# Fitting a minibinder to a strand edge and its neighbouring helix

How does a small protein hold on to a surface that mixes exposed backbone, greasy side chains and charges? That was the problem posed by this site on L-histidine N(alpha)-methyltransferase from Gammaproteobacteria. A strand edge offered hydrogen bonds, while the helix and loops nearby carried polar groups that water could serve as readily as any binder.

The target sequence: MTVPTLKFYDLPTPEIDVSAEVLAGLKQSNKQIAPKYFYDETGSALFTEITRQPEYYPARTEIGLLKNLNRDLVDTIGTGVALIEYGSGSSEKIRVLLESLRPSLYAPIDISRDYLAQSVERLTQDYDWLNVKATCIDYSQEFDLPFDASGRRVGFFPGSSIGNFDPDQAVRFLRQVRRHVGVDGSLLIGVDLKKDHAVLNSAYNDRAGVTERFNLNILTHLNAEMTGNFELENFRHEAGYNIDKGCIEMFLVSETAQEVMLGGAVISLEAGEKIHTENSFKYSSDEFTQMASDAGFAKHRFWTDDQQWFGLFYLYS

The starting 65-residue minibinder: MTKKERKRAKKLFKKFKKRMEEYNKKKPTDFYYAVELGVGSYKNSKGKLIEFPYIEVKRKKRKKR

Predicted starting complex, target first:
Amino acid sequence: MTVPTLKFYDLPTPEIDVSAEVLAGLKQSNKQIAPKYFYDETGSALFTEITRQPEYYPARTEIGLLKNLNRDLVDTIGTGVALIEYGSGSSEKIRVLLESLRPSLYAPIDISRDYLAQSVERLTQDYDWLNVKATCIDYSQEFDLPFDASGRRVGFFPGSSIGNFDPDQAVRFLRQVRRHVGVDGSLLIGVDLKKDHAVLNSAYNDRAGVTERFNLNILTHLNAEMTGNFELENFRHEAGYNIDKGCIEMFLVSETAQEVMLGGAVISLEAGEKIHTENSFKYSSDEFTQMASDAGFAKHRFWTDDQQWFGLFYLYS
Amino acid sequence: MTKKERKRAKKLFKKFKKRMEEYNKKKPTDFYYAVELGVGSYKNSKGKLIEFPYIEVKRKKRKKR
């Protein structure tokens, strides 16, 4: 038996013509830019700063739940499992679980190659007992794990990232997780809950303007990626809860009629025209448990904070 | 694997190796980290063979005693 190791799997992804994808979204009558384009280096740093804003409750509420429920989580999940994380966002959340569960394997999955690599290098250095199998791939698409894991598999999907899928896509993603963990496996998932609309709206419109800068940065990112000339001062951030859809929607609103050069194309915008940049679906616990059941997770445990703003679900079969 | 995929993997491997070599110098413990680049494969659920690069970091005992 060798000492613990780190393996980093760089799975092939379909060649996506980034220019073609972005231009297709911007040539629609209902213009959109995919949220994945938020996360250049600047955008990732801005998101970290969003999680520190008083109005943005989800990150600190989830951390609080993970810490306060540590004994219940150990009793429910067990030690020595293969822990598969979808996304590698917060090292604080995963470190709580690594220390309490002492998994036999930690297997993070993230699309961001350099970010994932640095994260797991740090974890390997900090936890000299930890076996790591990191997979670089877009987990929003269908994929198979490139390794076998002995023992019971437990997924971890925090941060209400499930809300960034529309509901049909969320069920498909949950089915994929069910397939990865197997019939004896489970998923620990963080889900932002439906609540007072003023609280929801404030979480995406912090007074410090950090979320606004995050949203606008998508344009700076595309300018660099595609040789574009978006002028950020010609746009404003708009975010609000859409009652009919059950989601927060984020837009960039063109302040003026303008033409923008991007990737060799011309994009025309009217004054007041919106570009959709993100949805964040919010669920009641009943809605979410039904979705999980539709995906094959027929049983669950549920924990929430005192105000019932954020939910942790442990999903199993 | 495509030529692009191989080039990308080699670039990442060099970054891994450099960072681990720096760590090995700073941490004079009984262990050091050795870094290797390999190619793996598996058949997906549709029976297609998927080849991929991987980087492996092994913790080894120091031999100089």

Every structure and binding outcome here was computed, and none was measured.

In the starting model, the binder's second strand paired with the target's Leu6, Phe8 and Asp10, and its helix lay against the target helix spanning Arg113 to Gln125. Each candidate carried one mutation in the binder and was compared with the baseline, the best design up to that point.

## Isoleucine 50 to phenylalanine

Changing isoleucine 50 to phenylalanine was predicted to impair binding. On the binder's second strand, isoleucine had rested against the target's Pro12, whereas the ring found no lasting partner. The larger side chain probably fitted that spot less well.

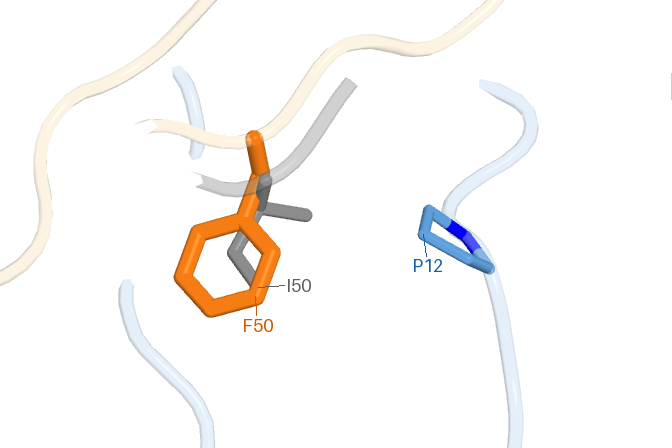
Isoleucine 50 (gray) to phenylalanine (orange), with the target's Pro12 in blue. These views use one predicted model apiece and draw its polar contacts as dashes; a bond that most other predictions lack is treated as absent in the text.

## Phenylalanine 16 to leucine

Mutating phenylalanine 16 to leucine left predicted binding essentially unchanged. From the binder's helix, the ring had reached the target's Phe8, Ala117 and Glu121, and leucine kept only Glu121. The binder's Leu12 picked up the Ala117 contact, perhaps compensating. Phenylalanine stayed.

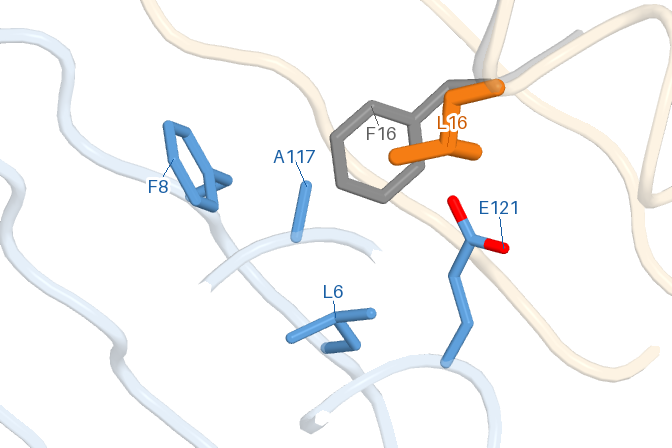
Phenylalanine 16 to leucine, with the target's Leu6, Phe8, Ala117 and Glu121.

## Isoleucine 55 to threonine

The candidate changing isoleucine 55 to threonine ranked level with the baseline and was not kept. Both residues hydrogen-bonded to the target's Phe8, backbone to backbone. Such pairing needs no particular side chain, and threonine shares the branched shape that suits a strand.

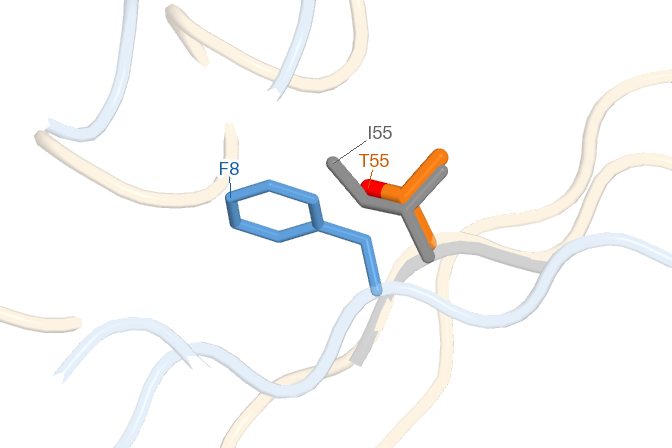
Isoleucine 55 to threonine, beside the target's Phe8.

## Glutamate 51 to phenylalanine

Switching glutamate 51 to phenylalanine sharply decreased predicted affinity. This second-strand glutamate had only grazed the target's Pro12, yet the mutant could not be placed reliably on the target. So slight a contact did not explain so large a loss.

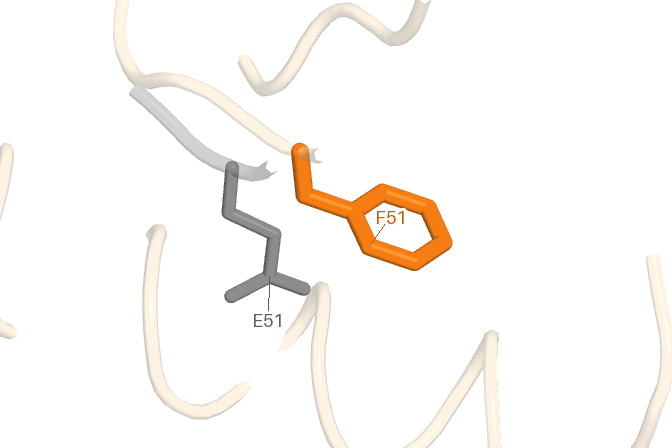
Glutamate 51 to phenylalanine, with no target residue near enough to be drawn.

## Tyrosine 33 to phenylalanine

With the change from tyrosine 33 to phenylalanine, the design ranked higher and became the baseline. On the binder's first strand, tyrosine had touched the target's Thr124, while phenylalanine lay against both Thr124 and Gln125. The binder's Arg59 also gained a hydrogen bond to the Thr124 backbone. Removing the hydroxyl may have let the ring settle more closely against the target helix.

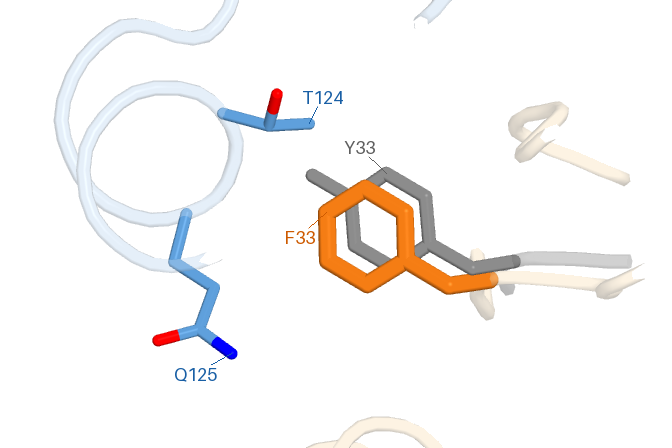
Tyrosine 33 to phenylalanine, with the target's Thr124 and Gln125.

## Arginine 19 to tyrosine

Predicted binding was greatly reduced by changing arginine 19 to tyrosine. From the binder's helix, arginine had leaned on the target's Gln118 and Glu121 and formed a salt bridge with the latter. Tyrosine still touched Glu121 and hydrogen-bonded to the target's Gln125, but a neutral ring could not replace the charge pair. The binder's Phe33 also lost both its target contacts, so the cost probably extended beyond the salt bridge.

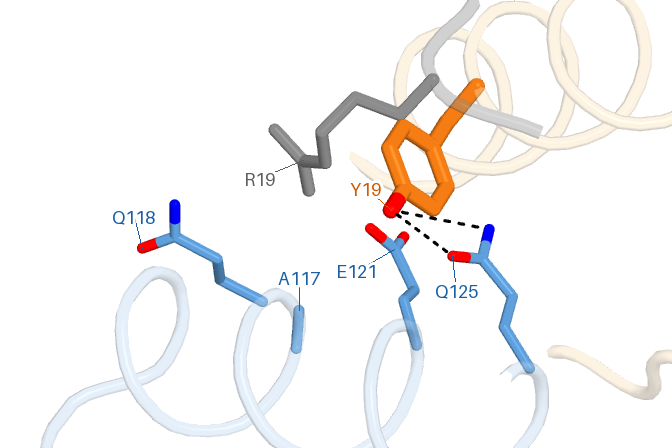
Arginine 19 to tyrosine, with the target's Ala117, Gln118, Glu121 and Gln125.

## Tyrosine 23 to histidine

Going from tyrosine 23 to histidine made little difference to the ranking, and tyrosine remained. Farther along the binder's helix, either ring lay against the target's Gln125, suggesting that the smaller one was enough for this contact.

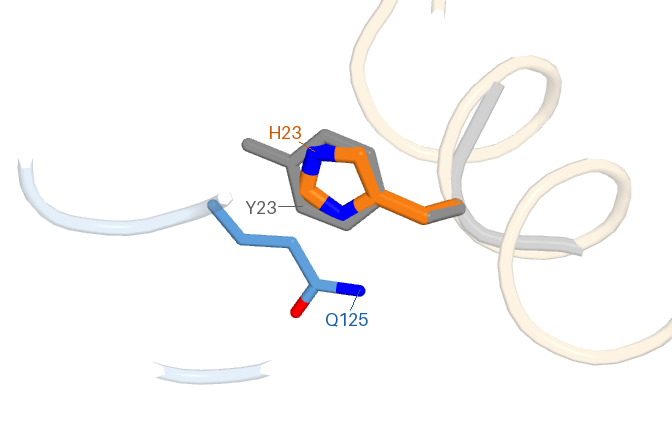
Tyrosine 23 to histidine, beside the target's Gln125.

## Valine 57 to methionine

The candidate changing valine 57 to methionine ranked lower. Methionine preserved the strand pairing and side-chain contact with the target's Leu6 and also reached its Thr124, while the binder's Arg19 lost its packing against the target's Glu121. The extra reach may not have repaid the loss of a compact, strand-favoring residue.

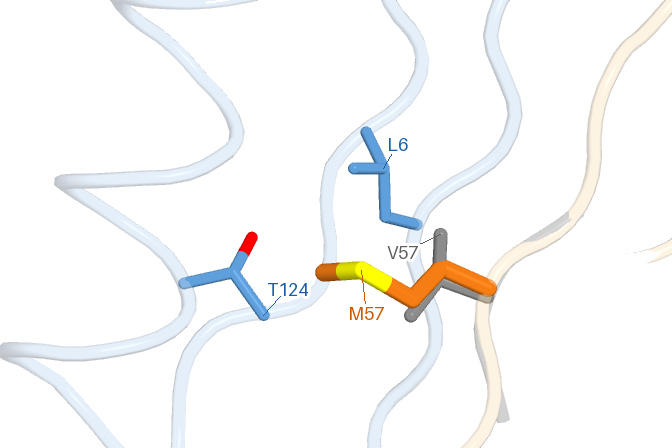
Valine 57 to methionine, with the target's Leu6 and Thr124.

## Phenylalanine 52 to histidine

Changing phenylalanine 52 to histidine was predicted to improve binding, and the mutation was carried forward. On the second strand, phenylalanine had contacted the target's Tyr9, Leu11 and Pro146. Histidine gave up Pro146, but the binder's Glu5, Asn44 and Tyr54 gained contacts with the target's Pro12, Asp144 and Lys7, respectively, while the binder's Glu56 left Lys7. A smaller, more polar ring may have allowed the surrounding interface to seat better.

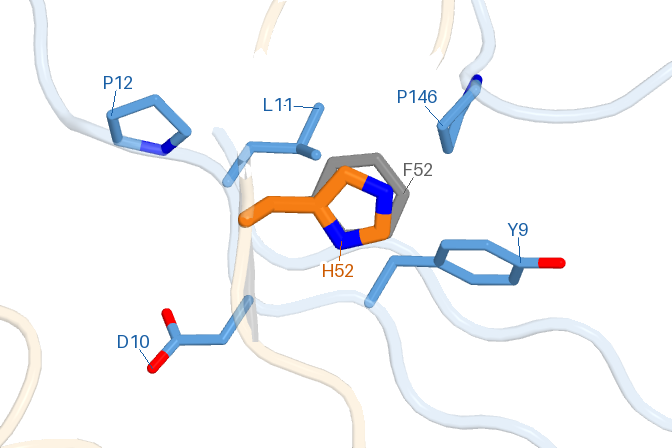
Phenylalanine 52 to histidine, with the target's Tyr9, Asp10, Leu11, Pro12 and Pro146.

## Phenylalanine 16 to tyrosine

Predicted affinity decreased steeply on mutating phenylalanine 16 to tyrosine. In this baseline the ring sat among the target's Leu6, Phe8, Ala117 and Glu121. Tyrosine lost Leu6, and the binder's Arg8, Arg19 and Phe33 each lost packing against the target helix. A hydroxyl is costly to bury without a partner, which may have mattered in this largely nonpolar patch.

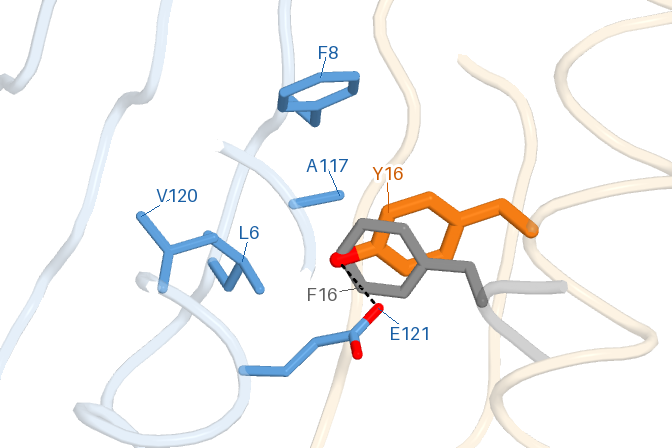
Phenylalanine 16 to tyrosine, with the target's Leu6, Phe8, Ala117, Val120 and Glu121.

## Tyrosine 54 to histidine

Switching tyrosine 54 to histidine left predicted affinity about where it was, so the baseline stood. Both rings reached from the second strand to the target's Lys7. The binder's Glu56 gained a salt bridge with that lysine, while its Arg19 lost packing against the target's Glu121, and these changes may have offset each other.

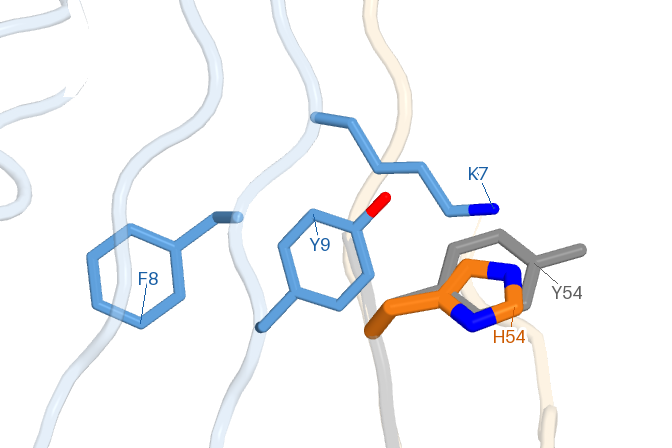
Tyrosine 54 to histidine, with the target's Lys7, Phe8 and Tyr9.

## Phenylalanine 16 to leucine, on the updated baseline

Changing phenylalanine 16 to leucine, now alongside the binder's Phe33 and His52, again left the ranking much the same. Leucine retained only the target's Glu121, giving up Leu6, Phe8 and Ala117. A smaller nonpolar residue apparently sufficed, although the contacts did not show why. Phenylalanine was retained.

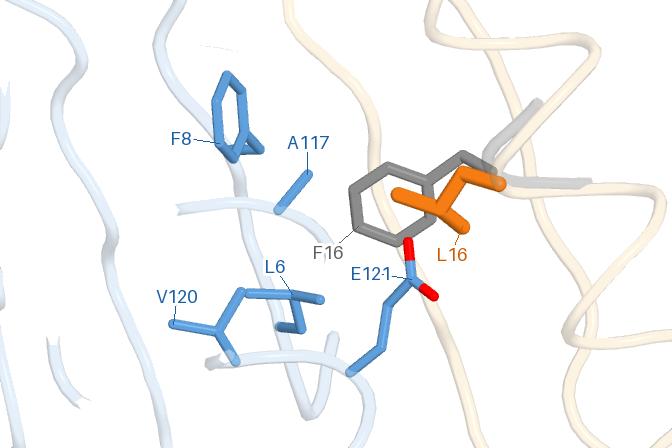
Phenylalanine 16 to leucine, with the target's Leu6, Phe8, Ala117, Val120 and Glu121.

## Tyrosine 54 to leucine

Predicted affinity increased with the mutation of tyrosine 54 to leucine, which joined the baseline. Where tyrosine had touched only the target's Lys7, leucine met both Lys7 and Tyr9, and the binder's Glu56 regained its contact with Lys7. A branched aliphatic group may have fitted between the lysine's hydrocarbon stem and the target's ring better than either tyrosine or histidine did.

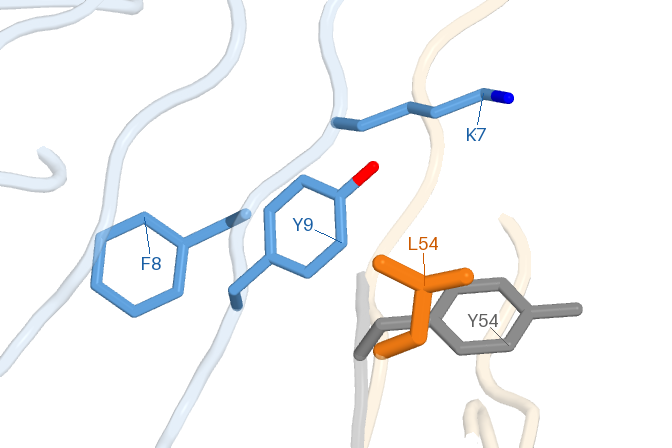
Tyrosine 54 to leucine, with the target's Lys7, Phe8 and Tyr9.

## Lysine 4 to aspartate

Mutating lysine 4 to aspartate left predicted binding roughly unchanged, and lysine stayed. Near the start of the binder's helix, a salt bridge with the target's Glu15 gave way to neighbouring negative charges. Water may have screened this pair enough that neither attraction nor repulsion counted for much.

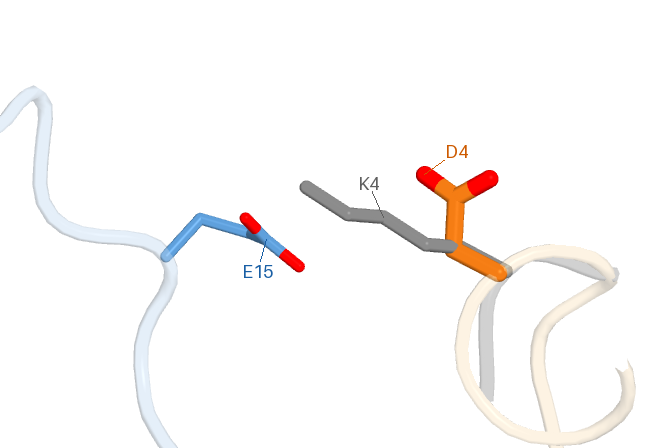
Lysine 4 to aspartate, beside the target's Glu15.

## Asparagine 44 to tyrosine

The candidate changing asparagine 44 to tyrosine ranked far worse. Asparagine, on the binder's first strand, had nestled against Asp144 in a target loop. With tyrosine, no dependable arrangement of the complex emerged, so crowding by the bulky ring could only be a guess at the cause.

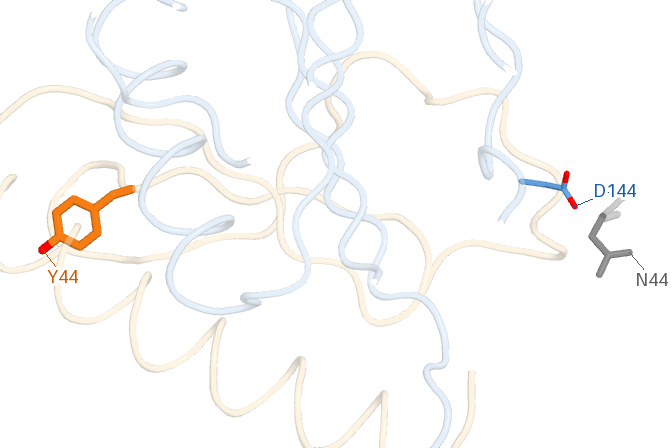
Asparagine 44 to tyrosine, with the variant laid onto the earlier design's pose beside the target's Asp144.

## Phenylalanine 16 to histidine

Going from phenylalanine 16 to histidine was predicted to impair binding severely. The binder shifted, and histidine met the target's Asp10 instead of Leu6, Phe8, Ala117 and Glu121. The binder's Leu12, Met20 and Phe33 also lost contacts with the target helix. Since leucine was tolerated and both polar rings were not, nonpolar character seemed to matter more here than aromaticity.

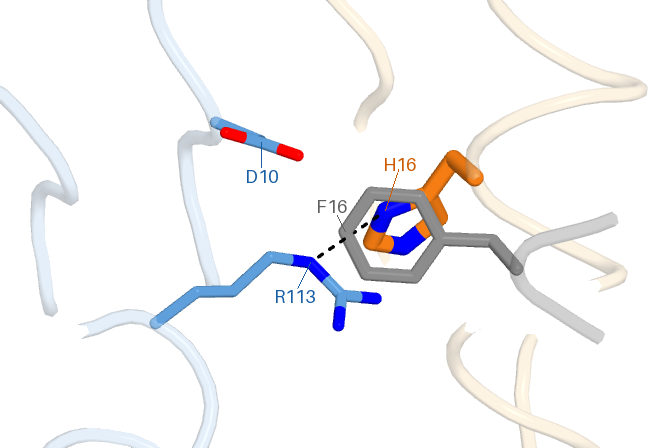
Phenylalanine 16 to histidine, with the old binder laid onto the new pose near the target's Asp10 and Arg113.

## Histidine 52 to isoleucine

With the change from histidine 52 to isoleucine, the design ranked far lower. Histidine had lain against the target's Tyr9 and Leu11, but the mutant's placement was too uncertain to assign contacts. Both phenylalanine and histidine had supported an interface, which suggested a preference for a flat ring at this position.

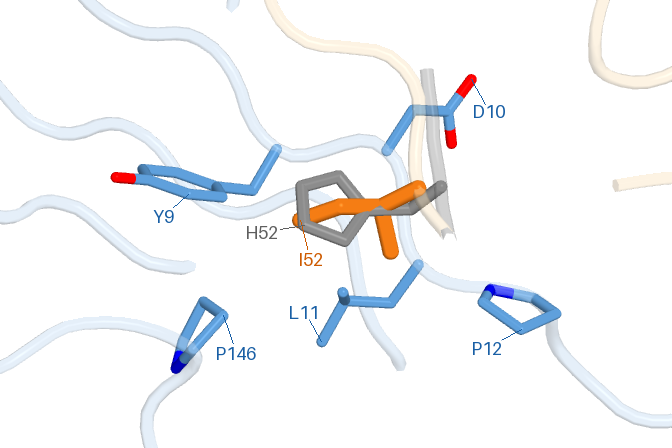
Histidine 52 to isoleucine, with the target's Tyr9, Asp10, Leu11, Pro12 and Pro146.

## The final design and what the target wants

The best design combined tyrosine 33 to phenylalanine, phenylalanine 52 to histidine and tyrosine 54 to leucine. It ranked far higher than the start, and its interface was predicted with confidence.

The final sequence: MTKKERKRAKKLFKKFKKRMEEYNKKKPTDFYFAVELGVGSYKNSKGKLIEHPLIEVKRKKRKKR

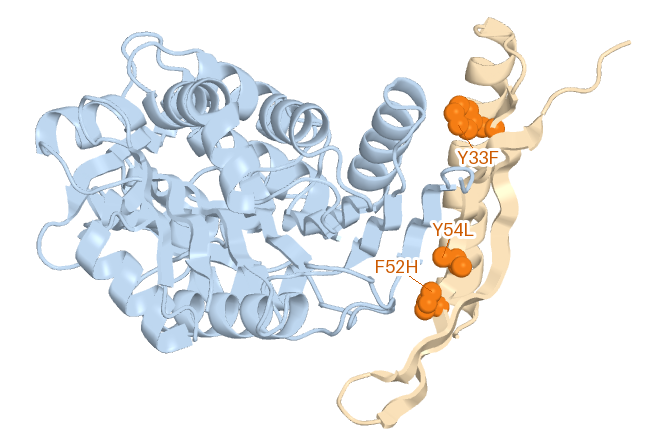
The whole final complex, with the target in pale blue, the binder in pale orange and the side chains that differ from the start as orange spheres.

So what should we take from this? The predictions favored a binder that paired the backbone of its residues 53, 55 and 57 with the target's Asp10, Phe8 and Leu6. Along that binder strand, they preferred isoleucine to phenylalanine at 50, a small flat ring at 52, leucine at 54, and valine to methionine at 57. Facing the target helix, they favored a nonpolar residue at binder position 16, arginine at 19 to pair with the target's Glu121, and a ring without a hydroxyl at 33.

Binder positions 4, 23 and 55 tolerated the substitutions tried. The changes to avoid most, by these predictions, were polar rings at 16, isoleucine at 52, and bulky aromatics in place of the binder's Arg19, Asn44 or Glu51.